Redesigning a minibinder against a cyanobacterial CBS domain protein

The target is a CBS domain-containing protein from Cyanobacteriota, and the sequence used here may be only one domain of it. CBS domains usually occur in pairs, and many of them bind adenosine nucleotides.

Target sequence: MMKAEEIMTTDVVTISGLATIAEAVELMKDKGLRALIVERRNDNDPYGIVTETDIIYKVAAYGKDPKEMRVYEIMTKPCIVVNPELGVEYVARLFANTRTRRAPVVKGKLLGIISISDILKKSDFVEKPKSNFELYCEENPSALEARIYDD

The binder is an 87-residue minibinder that docks where a loop of the target, running from about Thr76 to Asn83, lies beside a helix that includes Tyr90, Arg93, Leu94, Asn97 and Thr98. The loop offers exposed backbone and the nonpolar side chains of Pro78, Ile80 and Val81. The helix adds a positive charge at Arg93, and Arg41, Tyr72 and Glu73 sit toward one edge.

Starting binder sequence: MTIFQFRRTEDDPDSAGTLRVNGDKAVLQFLDGDNFEVTKAPEVAAAVRELVKEEGLTPDEWSPPSVPADELRALLDRLGAEIVPLR

Structure prediction before any mutation:
């Protein structure tokens, strides 16, 4: 079973909640990113996330000046986080249950970011799971061998 | 989707995180990233909303309300709501 750390993007980019939306847009353009992780204020503070969707829906759609608005005004905080050891099928379930498209991978510190695109492109979910019979045969070769030879 | 936070207390000094409710689905996430599905999501959400009225604290205007972790645990126990790990 693949884990989040095996398919995550490790080149994660952060921004201060006090940065302007204009600065966030520039950073997204420079890095080719659709989302930025918002820095914690201290180790007990949760991460946030700001996305291109947040910016378009909450700023551009209403003609607001991105030079006069700050990331904290539109970000999602706390954002969902993912443990690096979490199995990819459970990351997918977490995302579905919380309507999440991407999340930071965190264990004490920020390790990366994982997205629905990472799951789609990098995981092995397309491979057929083994049936209960196939798993039984692999774990009990004498049982399978006995049936084959007796029959 | 409704987001609540829960905070450490003397009676539960190690538990902090979020509870997210999306219809009949609920996920409880601790700060260390451990995730649990929570059964009886609509009943839990309703009860947490009442707890917020009595014990909720809002750290700032951009954060969801925070309830005491020990009260959240007691609420889940009273409702018979189970928490099931997302491995």
């Amino acid at each position: 079973m693949m884990k989040a750390e095996e398919i995550m993007t490790t080149d994660v980019v952060t921004i201060s909640g006090l940065a302007t939306i204009a600065e966030a847009v520039e950073l997204m353009k420079d890095k080719g990113l659709r989302a930025l992780i918002v820095e914690r204020r201290n180790d007990n503070d949760p991460y946030g996330i700001v996305t291109e969707t947040d910016i378009i829906y909450k700023v551009a759609a209403y003609g607001k000046d991105p030079k006069e608005m700050r990331v904290y005004e539109i970000m999602t905080k706390p954002c969902i986080v993912v443990n690096p050891e979490l199995g990819v099928e459970y990351v997918a379930r977490l995302f579905a249950n919380t309507r999440t498209r991407r999340a930071p991978v965190v264990k004490g510190k920020l390790l990366g970011i994982i997205s629905i695109s990472d799951i789609l492109k990098k995981s092995d979910f397309v491979e057929k799971p083994k049936s209960n019979f196939e798993l039984y045969c692999e774990e009990n070769p004498s049982a399978l061998e006995a049936r084959i030879y007796d029959d | 989707m409704t987001i609540f936070q829960f905070r450490r207390t003397e009676d539960d000094p190690d538990s902090a995180g979020t509870l997210r409710v999306n219809g009949d689905k609920a996920v409880l996430q601790f700060l260390d990233g451990d995730n649990f599905e929570v059964t009886k999501a609509p009943e839990v959400a309703a009860a947490v909303r009442e707890l917020v009225k009595e014990e909720g604290l809002t750290p700032d205007e951009w954060s969801p309300p925070s309830v005491p972790a020990d009260e959240l645990r007691a609420l889940l126990d009273r409702l018979g709501a189970e928490i099931v790990p997302l491995r």

The starting binder covers this site with four strands, a long loop around residues 60 to 64, and its C-terminal tail. Every structure and every ranking below was computed by a prediction model; nothing was tested at the bench.

1. The first round combined two mutations, T18M on strand 2 and Q29V on strand 3. Thr18 had packed against the target's Pro78, while the Gln29 side chain hydrogen-bonded to the backbone of the target's Val81 and packed on that residue. The double mutant is expected to be a weaker binder than the starting design, which therefore stayed the working design. Met18 reached both Pro78 and Ile80, but Val29 kept only the packing on Val81. The model also lost the salt bridge between the binder's Glu37 and the target's Arg93. A likely contributor is that valine's side chain cannot hydrogen-bond, though the two mutations were not separated.

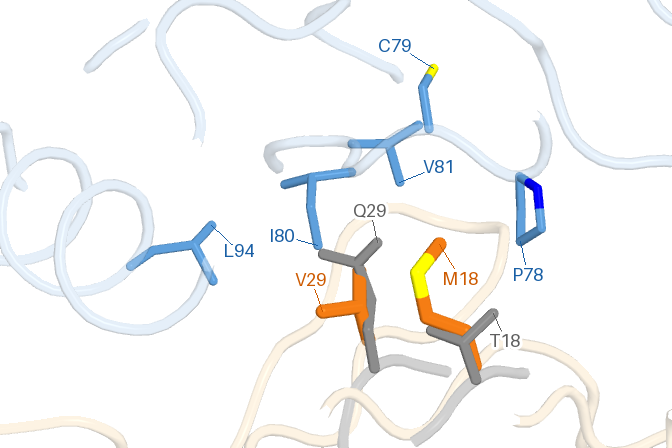
Close-up of Q29V and T18M, with the old side chains in gray, the new ones in orange, and target residues Pro78, Cys79, Ile80, Val81 and Leu94 in blue. Each close-up shows one of several predicted models, with close polar atoms joined by dashes; only those that persist from model to model count as bonds in the text.

2. The second round paired E37Q on strand 4 with W62Y in the long loop. Glu37 had formed a salt bridge with the target's Arg93 and a hydrogen bond to Asn97, and Trp62 had packed on the target's Tyr72 and Met75. This version scores below the working design, which was kept. The model could not place either new side chain with any certainty, so the new contacts are unknown. Glutamine is uncharged and cannot replace the salt bridge to Arg93, which may account for part of the loss.

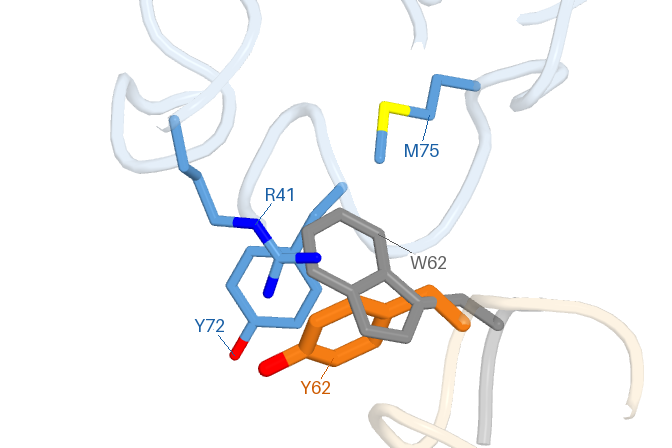
Close-up of W62Y, with target residues Arg41, Tyr72 and Met75.

3. The next round introduced R20F on strand 2 and W62K in the loop. The Arg20 side chain had hydrogen-bonded to the backbone of the target's Pro78 and packed on Ile80 and Thr98; Trp62 still sat on Tyr72 and Met75. The pair is a far better predicted binder, and it became the working design. The binder shifted on the target. Phe20 now packed on Pro78, Cys79 and Ile80, and Lys62 on Tyr72 and Glu73, while Asn35 lost its packing on Leu94. A nonpolar aromatic ring probably suits the Pro78 and Ile80 surface, but this round alone cannot divide the gain between the two mutations.

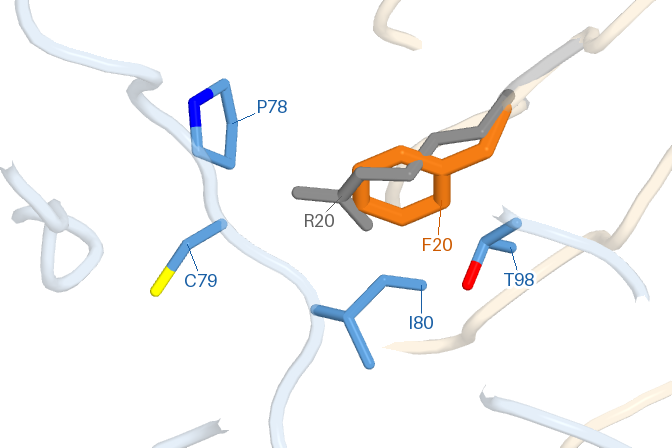
Close-up of R20F, with the old binder laid onto the new pose and target residues Pro78, Cys79, Ile80 and Thr98 shown.

4. Two loop positions changed together in this round, through K40E and K62L. Lys40 had no steady contact with the target, whereas Lys62 packed on the target's Tyr72 and Glu73. Together the mutations are expected to reduce affinity, so the working design did not change. Glu40 still made no steady contact, and Leu62 kept Tyr72 but lost Glu73. Leucine lacks the positive charge that suits a neighboring glutamate, a plausible reason for the drop, although K40E may also have played a part.

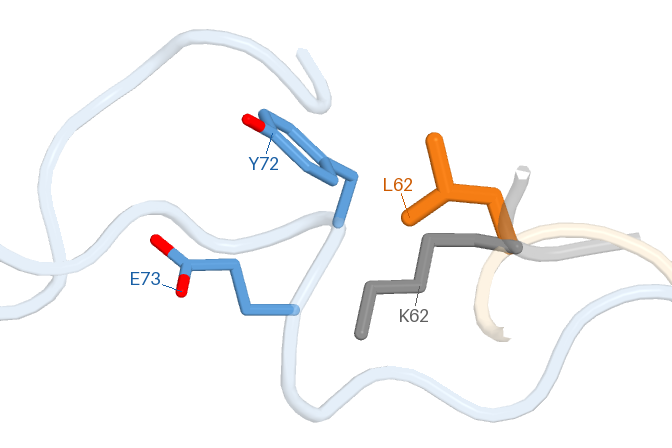
Close-up of K62L, with target residues Tyr72 and Glu73.

5. This round altered two neighbors on strand 4, with D34N and N35H. Asp34 had no steady target contact, and Asn35 only grazed the target's Leu86. The double mutant is expected to be a stronger binder, and it replaced the working design. The His35 side chain hydrogen-bonded to the backbone of Val81 and packed on Leu94, while Asn34 still had no steady contact. Nearby, the Gln29 side chain gained a hydrogen bond to the backbone of Cys79 and packing on Ile80. Histidine can both hydrogen-bond and pack, which may be why it fits here, but the effect of D34N was not isolated.

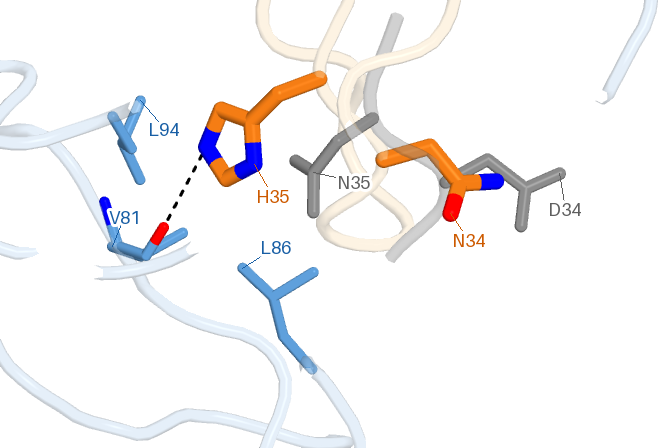
Close-up of N35H and D34N, with target residues Val81, Leu86 and Leu94.

6. A single mutation, F30W on strand 3, was tried next. Phe30 had no steady contact with the target. The tryptophan version is a poorer predicted binder, and the working design was retained. Trp30 made no steady contact either, but the salt bridge between the binder's Asp60 and the target's Arg41 disappeared. Nothing at position 30 itself explains the result; the larger side chain may act indirectly.

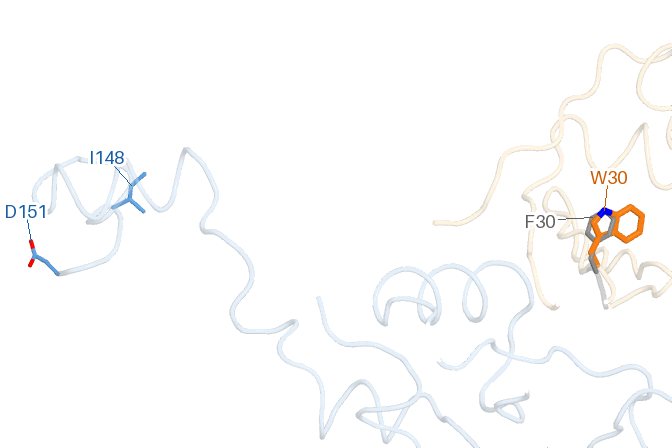
Close-up of F30W, with target residues Ile148 and Asp151.

7. Position 30 changed again in this round, as F30I, together with E37Q. Phe30 was still without a steady target contact, and Glu37 held its salt bridge with Arg93 and its hydrogen bond to Asn97. The combination scores far below the working design and was not carried forward. The binder shifted, and Gln37 merely grazed Asn97. Contacts by Met1, Asn22 and Val27 were lost, while Pro64 gained Lys77 and Leu86 gained Asn97. Losing the negative charge opposite Arg93 probably hurt, but F30I was changed at the same time.

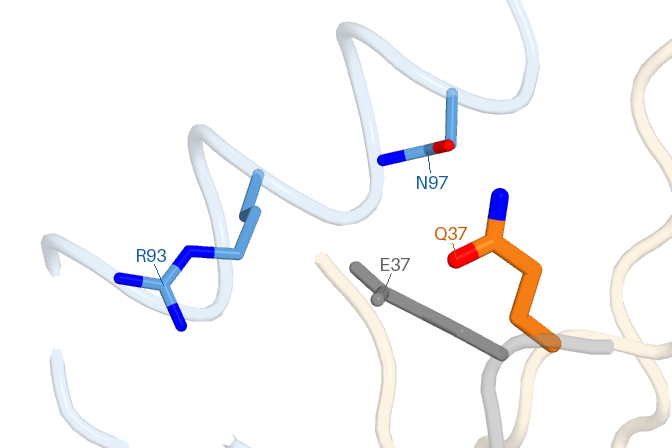
Close-up of E37Q, with target residues Arg93 and Asn97.

8. Here K25R on strand 3 was combined with H35N on strand 4. Lys25 had packed on the target's Asn97, and His35 had made its hydrogen bond to the Val81 backbone and packed on Leu94. The outcome was a weaker predicted binder, leaving the working design in place. Arg25 kept the packing on Asn97 and added a hydrogen bond to it, but Asn35 touched Leu86 and Leu94 only marginally. Gln29 also lost its hydrogen bond to the Cys79 backbone. The gain at position 25 apparently did not make up for what was lost around position 35.

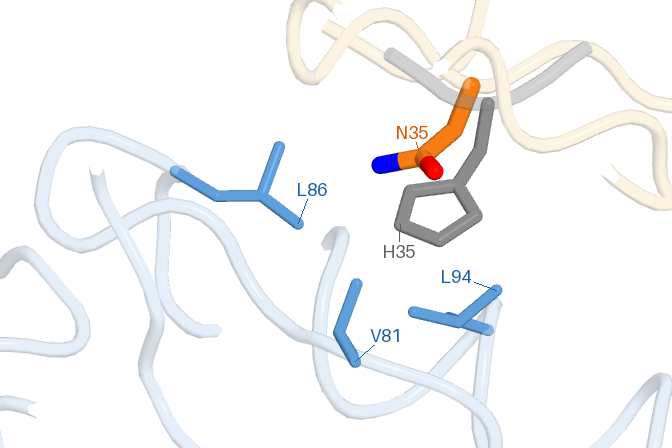
Close-up of H35N, with target residues Val81, Leu86 and Leu94.

9. The mutation in this round was T18S, on strand 2, where Thr18 packed on the target's Pro78. It is expected to enhance affinity, and the serine version became the working design. Ser18 itself had little contact with Pro78. Instead, the binder's Ile3 now packed there, and the backbone of Gly33 hydrogen-bonded to the target's Asn83. The smaller side chain may leave more room for Ile3 beside Pro78.

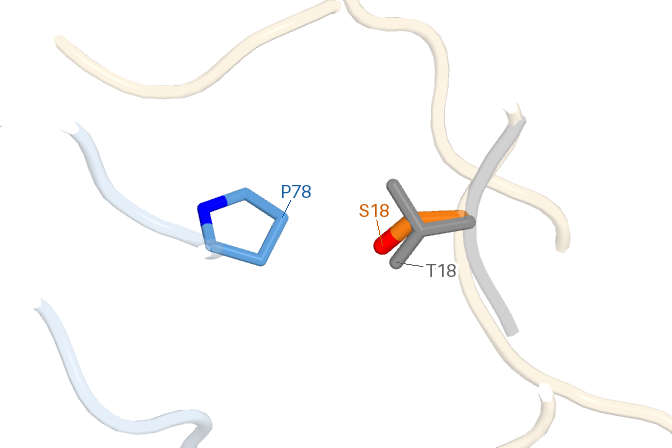
Close-up of T18S, with target residue Pro78.

10. This round joined F20G on strand 2 to K25H on strand 3. Phe20 had packed on the target's Pro78, Cys79 and Ile80, and Lys25 on Asn97. Predicted binding fell by a large margin, and the working design stayed as it was. No reliable placement emerged for either new residue. Glycine has no side chain with which to cover the nonpolar loop, a likely cause, though K25H could have added to the loss.

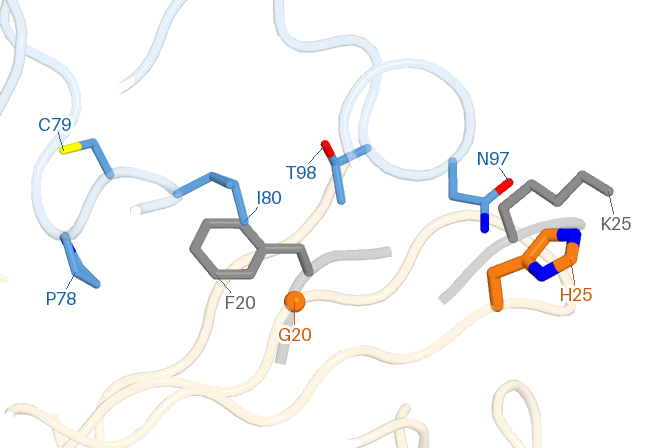
Close-up of F20G and K25H, with target residues Pro78, Cys79, Ile80, Asn97 and Thr98.

11. V27I on strand 3 and R87L at the C-terminus were tested together. Val27 had packed on the target's Leu94 and Thr98, and the backbone of Arg87 had hydrogen-bonded to Tyr90. The pair is expected to be a much weaker binder, so the working design was kept. Ile27 held on to Leu94 but not Thr98, and Leu87 packed on Tyr90 without the backbone hydrogen bond. Gly33 lost its bond to Asn83, and Leu86 its packing on Tyr90. The extra bulk of isoleucine may fit poorly here, but the contacts do not show which mutation did more harm.

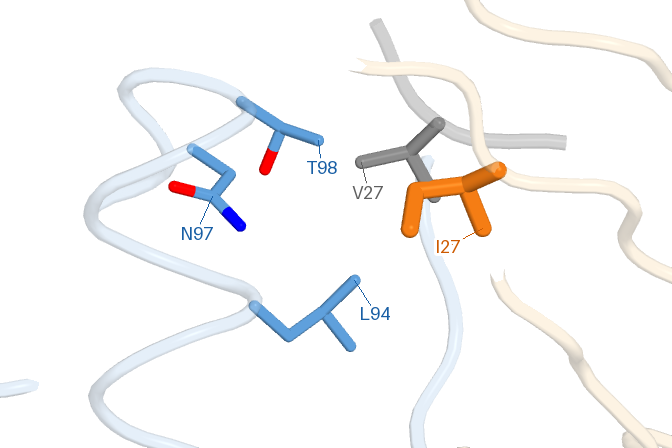
Close-up of V27I, with target residues Leu94, Asn97 and Thr98.

12. Q29M on strand 3 was paired with E37P on strand 4. The Gln29 side chain had hydrogen-bonded to the backbone of the target's Cys79 and Val81 and packed on Ile80; Glu37 had bridged to Arg93 and hydrogen-bonded to Asn97. This was a far poorer predicted binder, and it was set aside. Neither replacement settled into a dependable position in the model. Methionine cannot replace glutamine's hydrogen bonds, nor proline the charge of glutamate, so both changes are plausible contributors.

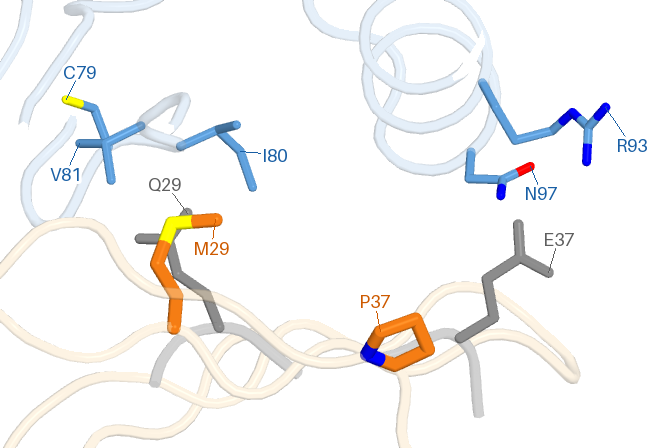
Close-up of Q29M and E37P, with target residues Cys79, Ile80, Val81, Arg93 and Asn97.

13. In the C-terminal tail, L86Y was tried alone. The binder's Leu86 had packed on the target's Tyr90 and Leu94. The tyrosine version scores below the working design, which remained in use. Tyr86 packed on Arg93 and Leu94 and hydrogen-bonded to Asn97, while Arg87 moved onto Tyr90. The contact list looks no poorer than before, so it does not explain the drop.

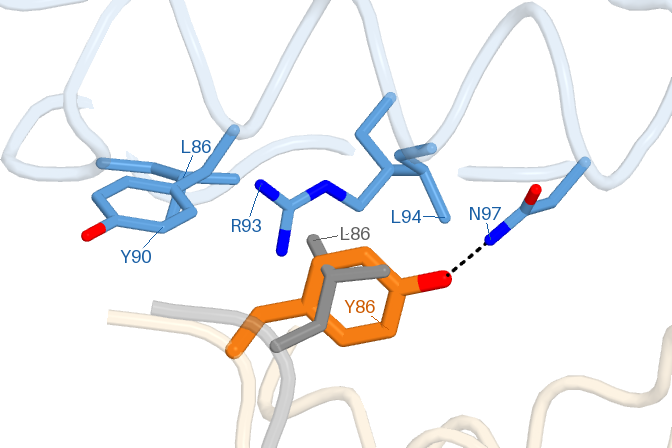
Close-up of L86Y, with target residues Leu86, Tyr90, Arg93, Leu94 and Asn97.

14. This round tested F20T by itself, again at the site where Phe20 packed on Pro78, Cys79 and Ile80. The mutation is expected to reduce affinity severely, and the working design was unchanged. The model gave no trustworthy position for Thr20. Threonine is smaller and more polar than phenylalanine, and it probably covers this nonpolar patch less well.

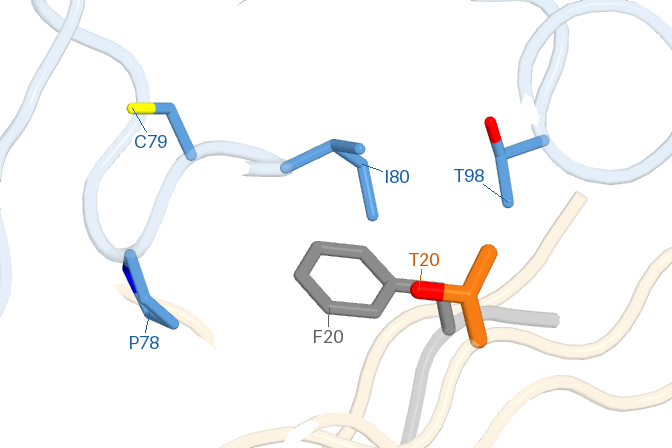
Close-up of F20T, with target residues Pro78, Cys79, Ile80 and Thr98.

15. D60W in the long loop was combined with R87P in the tail. Asp60 had formed a salt bridge with the target's Arg41, and the Arg87 backbone had hydrogen-bonded to Tyr90. The double mutant is a weaker predicted binder and was not adopted. Trp60 made only slight contact with Tyr72. Pro87 packed on Tyr90 and Tyr136, and Leu86 shifted from Tyr90 to Tyr136. Tryptophan has no charge to pair with Arg41, which may explain some of the loss, but the share due to R87P is unknown.

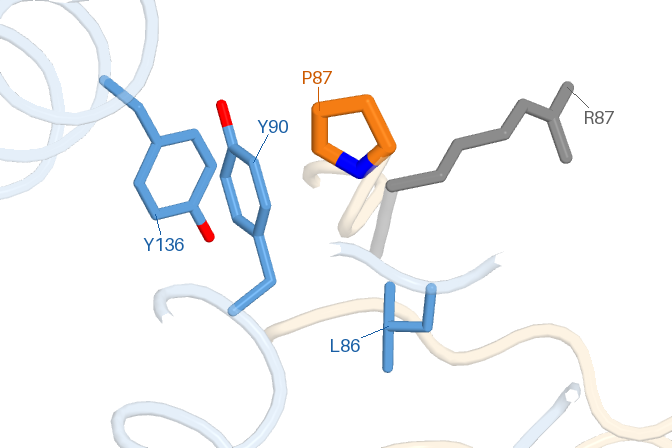
Close-up of R87P, with target residues Leu86, Tyr90 and Tyr136.

16. P64D, also in the long loop, was tested alone. Pro64 had packed on the target's Pro78. With aspartate there, the binder is expected to bind less tightly, and the working design was retained. Asp64 only brushed Lys77, and the packing on Pro78 was gone. A charged side chain is probably a poor substitute for a nonpolar one beside a proline.

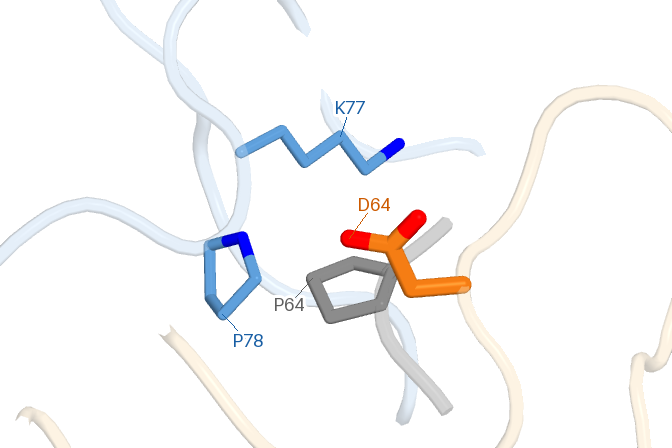
Close-up of P64D, with target residues Lys77 and Pro78.

17. L86Q returned to the tail, where Leu86 packed on the target's Tyr90 and Leu94. The glutamine version scores below the working design, so the mutation was not kept. Gln86 made only slight contact with the target's Leu86. Gln29 lost its hydrogen bond to the Cys79 backbone and its packing on Ile80, and Gly33 lost its bond to Asn83. Polar glutamine likely suits the surface around Leu94 less well than leucine does.

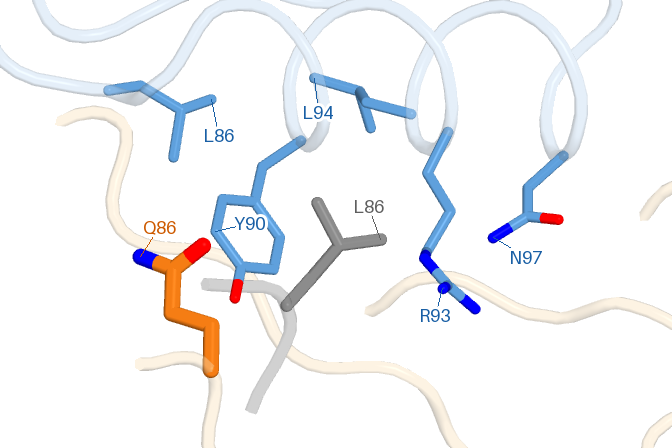
Close-up of L86Q, with target residues Leu86, Tyr90, Arg93, Leu94 and Asn97.

The best design overall is therefore the one from round 9, which carries T18S, R20F, D34N, N35H and W62K. It is predicted to bind far better than the starting design.

Final binder sequence: MTIFQFRRTEDDPDSAGSLFVNGDKAVLQFLDGNHFEVTKAPEVAAAVRELVKEEGLTPDEKSPPSVPADELRALLDRLGAEIVPLR

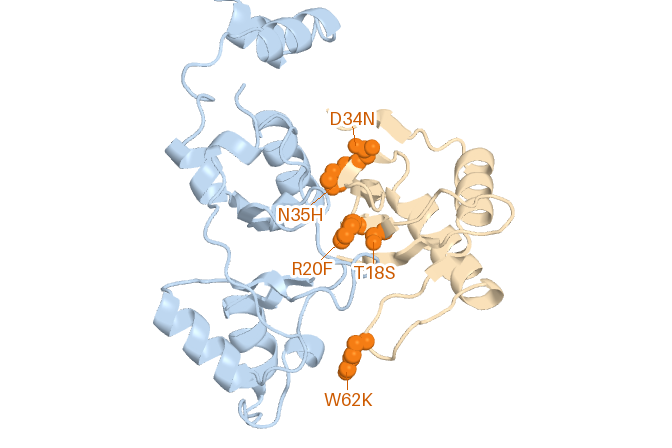
The whole final complex, with the target in pale blue, the binder in pale orange, and the side chains that differ from the start as orange spheres.

The predictions favor a binder that covers the target's 78 to 81 loop with nonpolar surface while hydrogen-bonding to its backbone. Position 20 has the clearest support: phenylalanine is favored over Pro78, Cys79 and Ile80, and threonine alone was much worse. Beside it, position 18 favors a small serine, and proline at 64 is preferred to aspartate. Glutamine at 29 and histidine at 35 supply side-chain hydrogen bonds to the loop's backbone. Valine and methionine at 29, and a return to asparagine at 35, all scored lower, though always alongside another mutation.

On the helix, the predictions favor a negative charge at 37 facing Arg93. Every replacement there ranked lower, again always in a pair. Leucine at 86 is better supported, since tyrosine and glutamine each lost on their own. Valine at 27 is favored more tentatively. At the edge, aspartate at 60 can pair with Arg41, and lysine at 62 sits well near Tyr72 and Glu73, but neither effect was isolated. Phenylalanine at 30 is also best left alone, even though it does not touch the target: tryptophan there scored lower for reasons the contacts do not reveal.

What to avoid, on these predictions, is stripping the bulky nonpolar group from position 20, putting a charge against Pro78 at position 64, or giving up the side chains that pair with Arg93 and the loop backbone.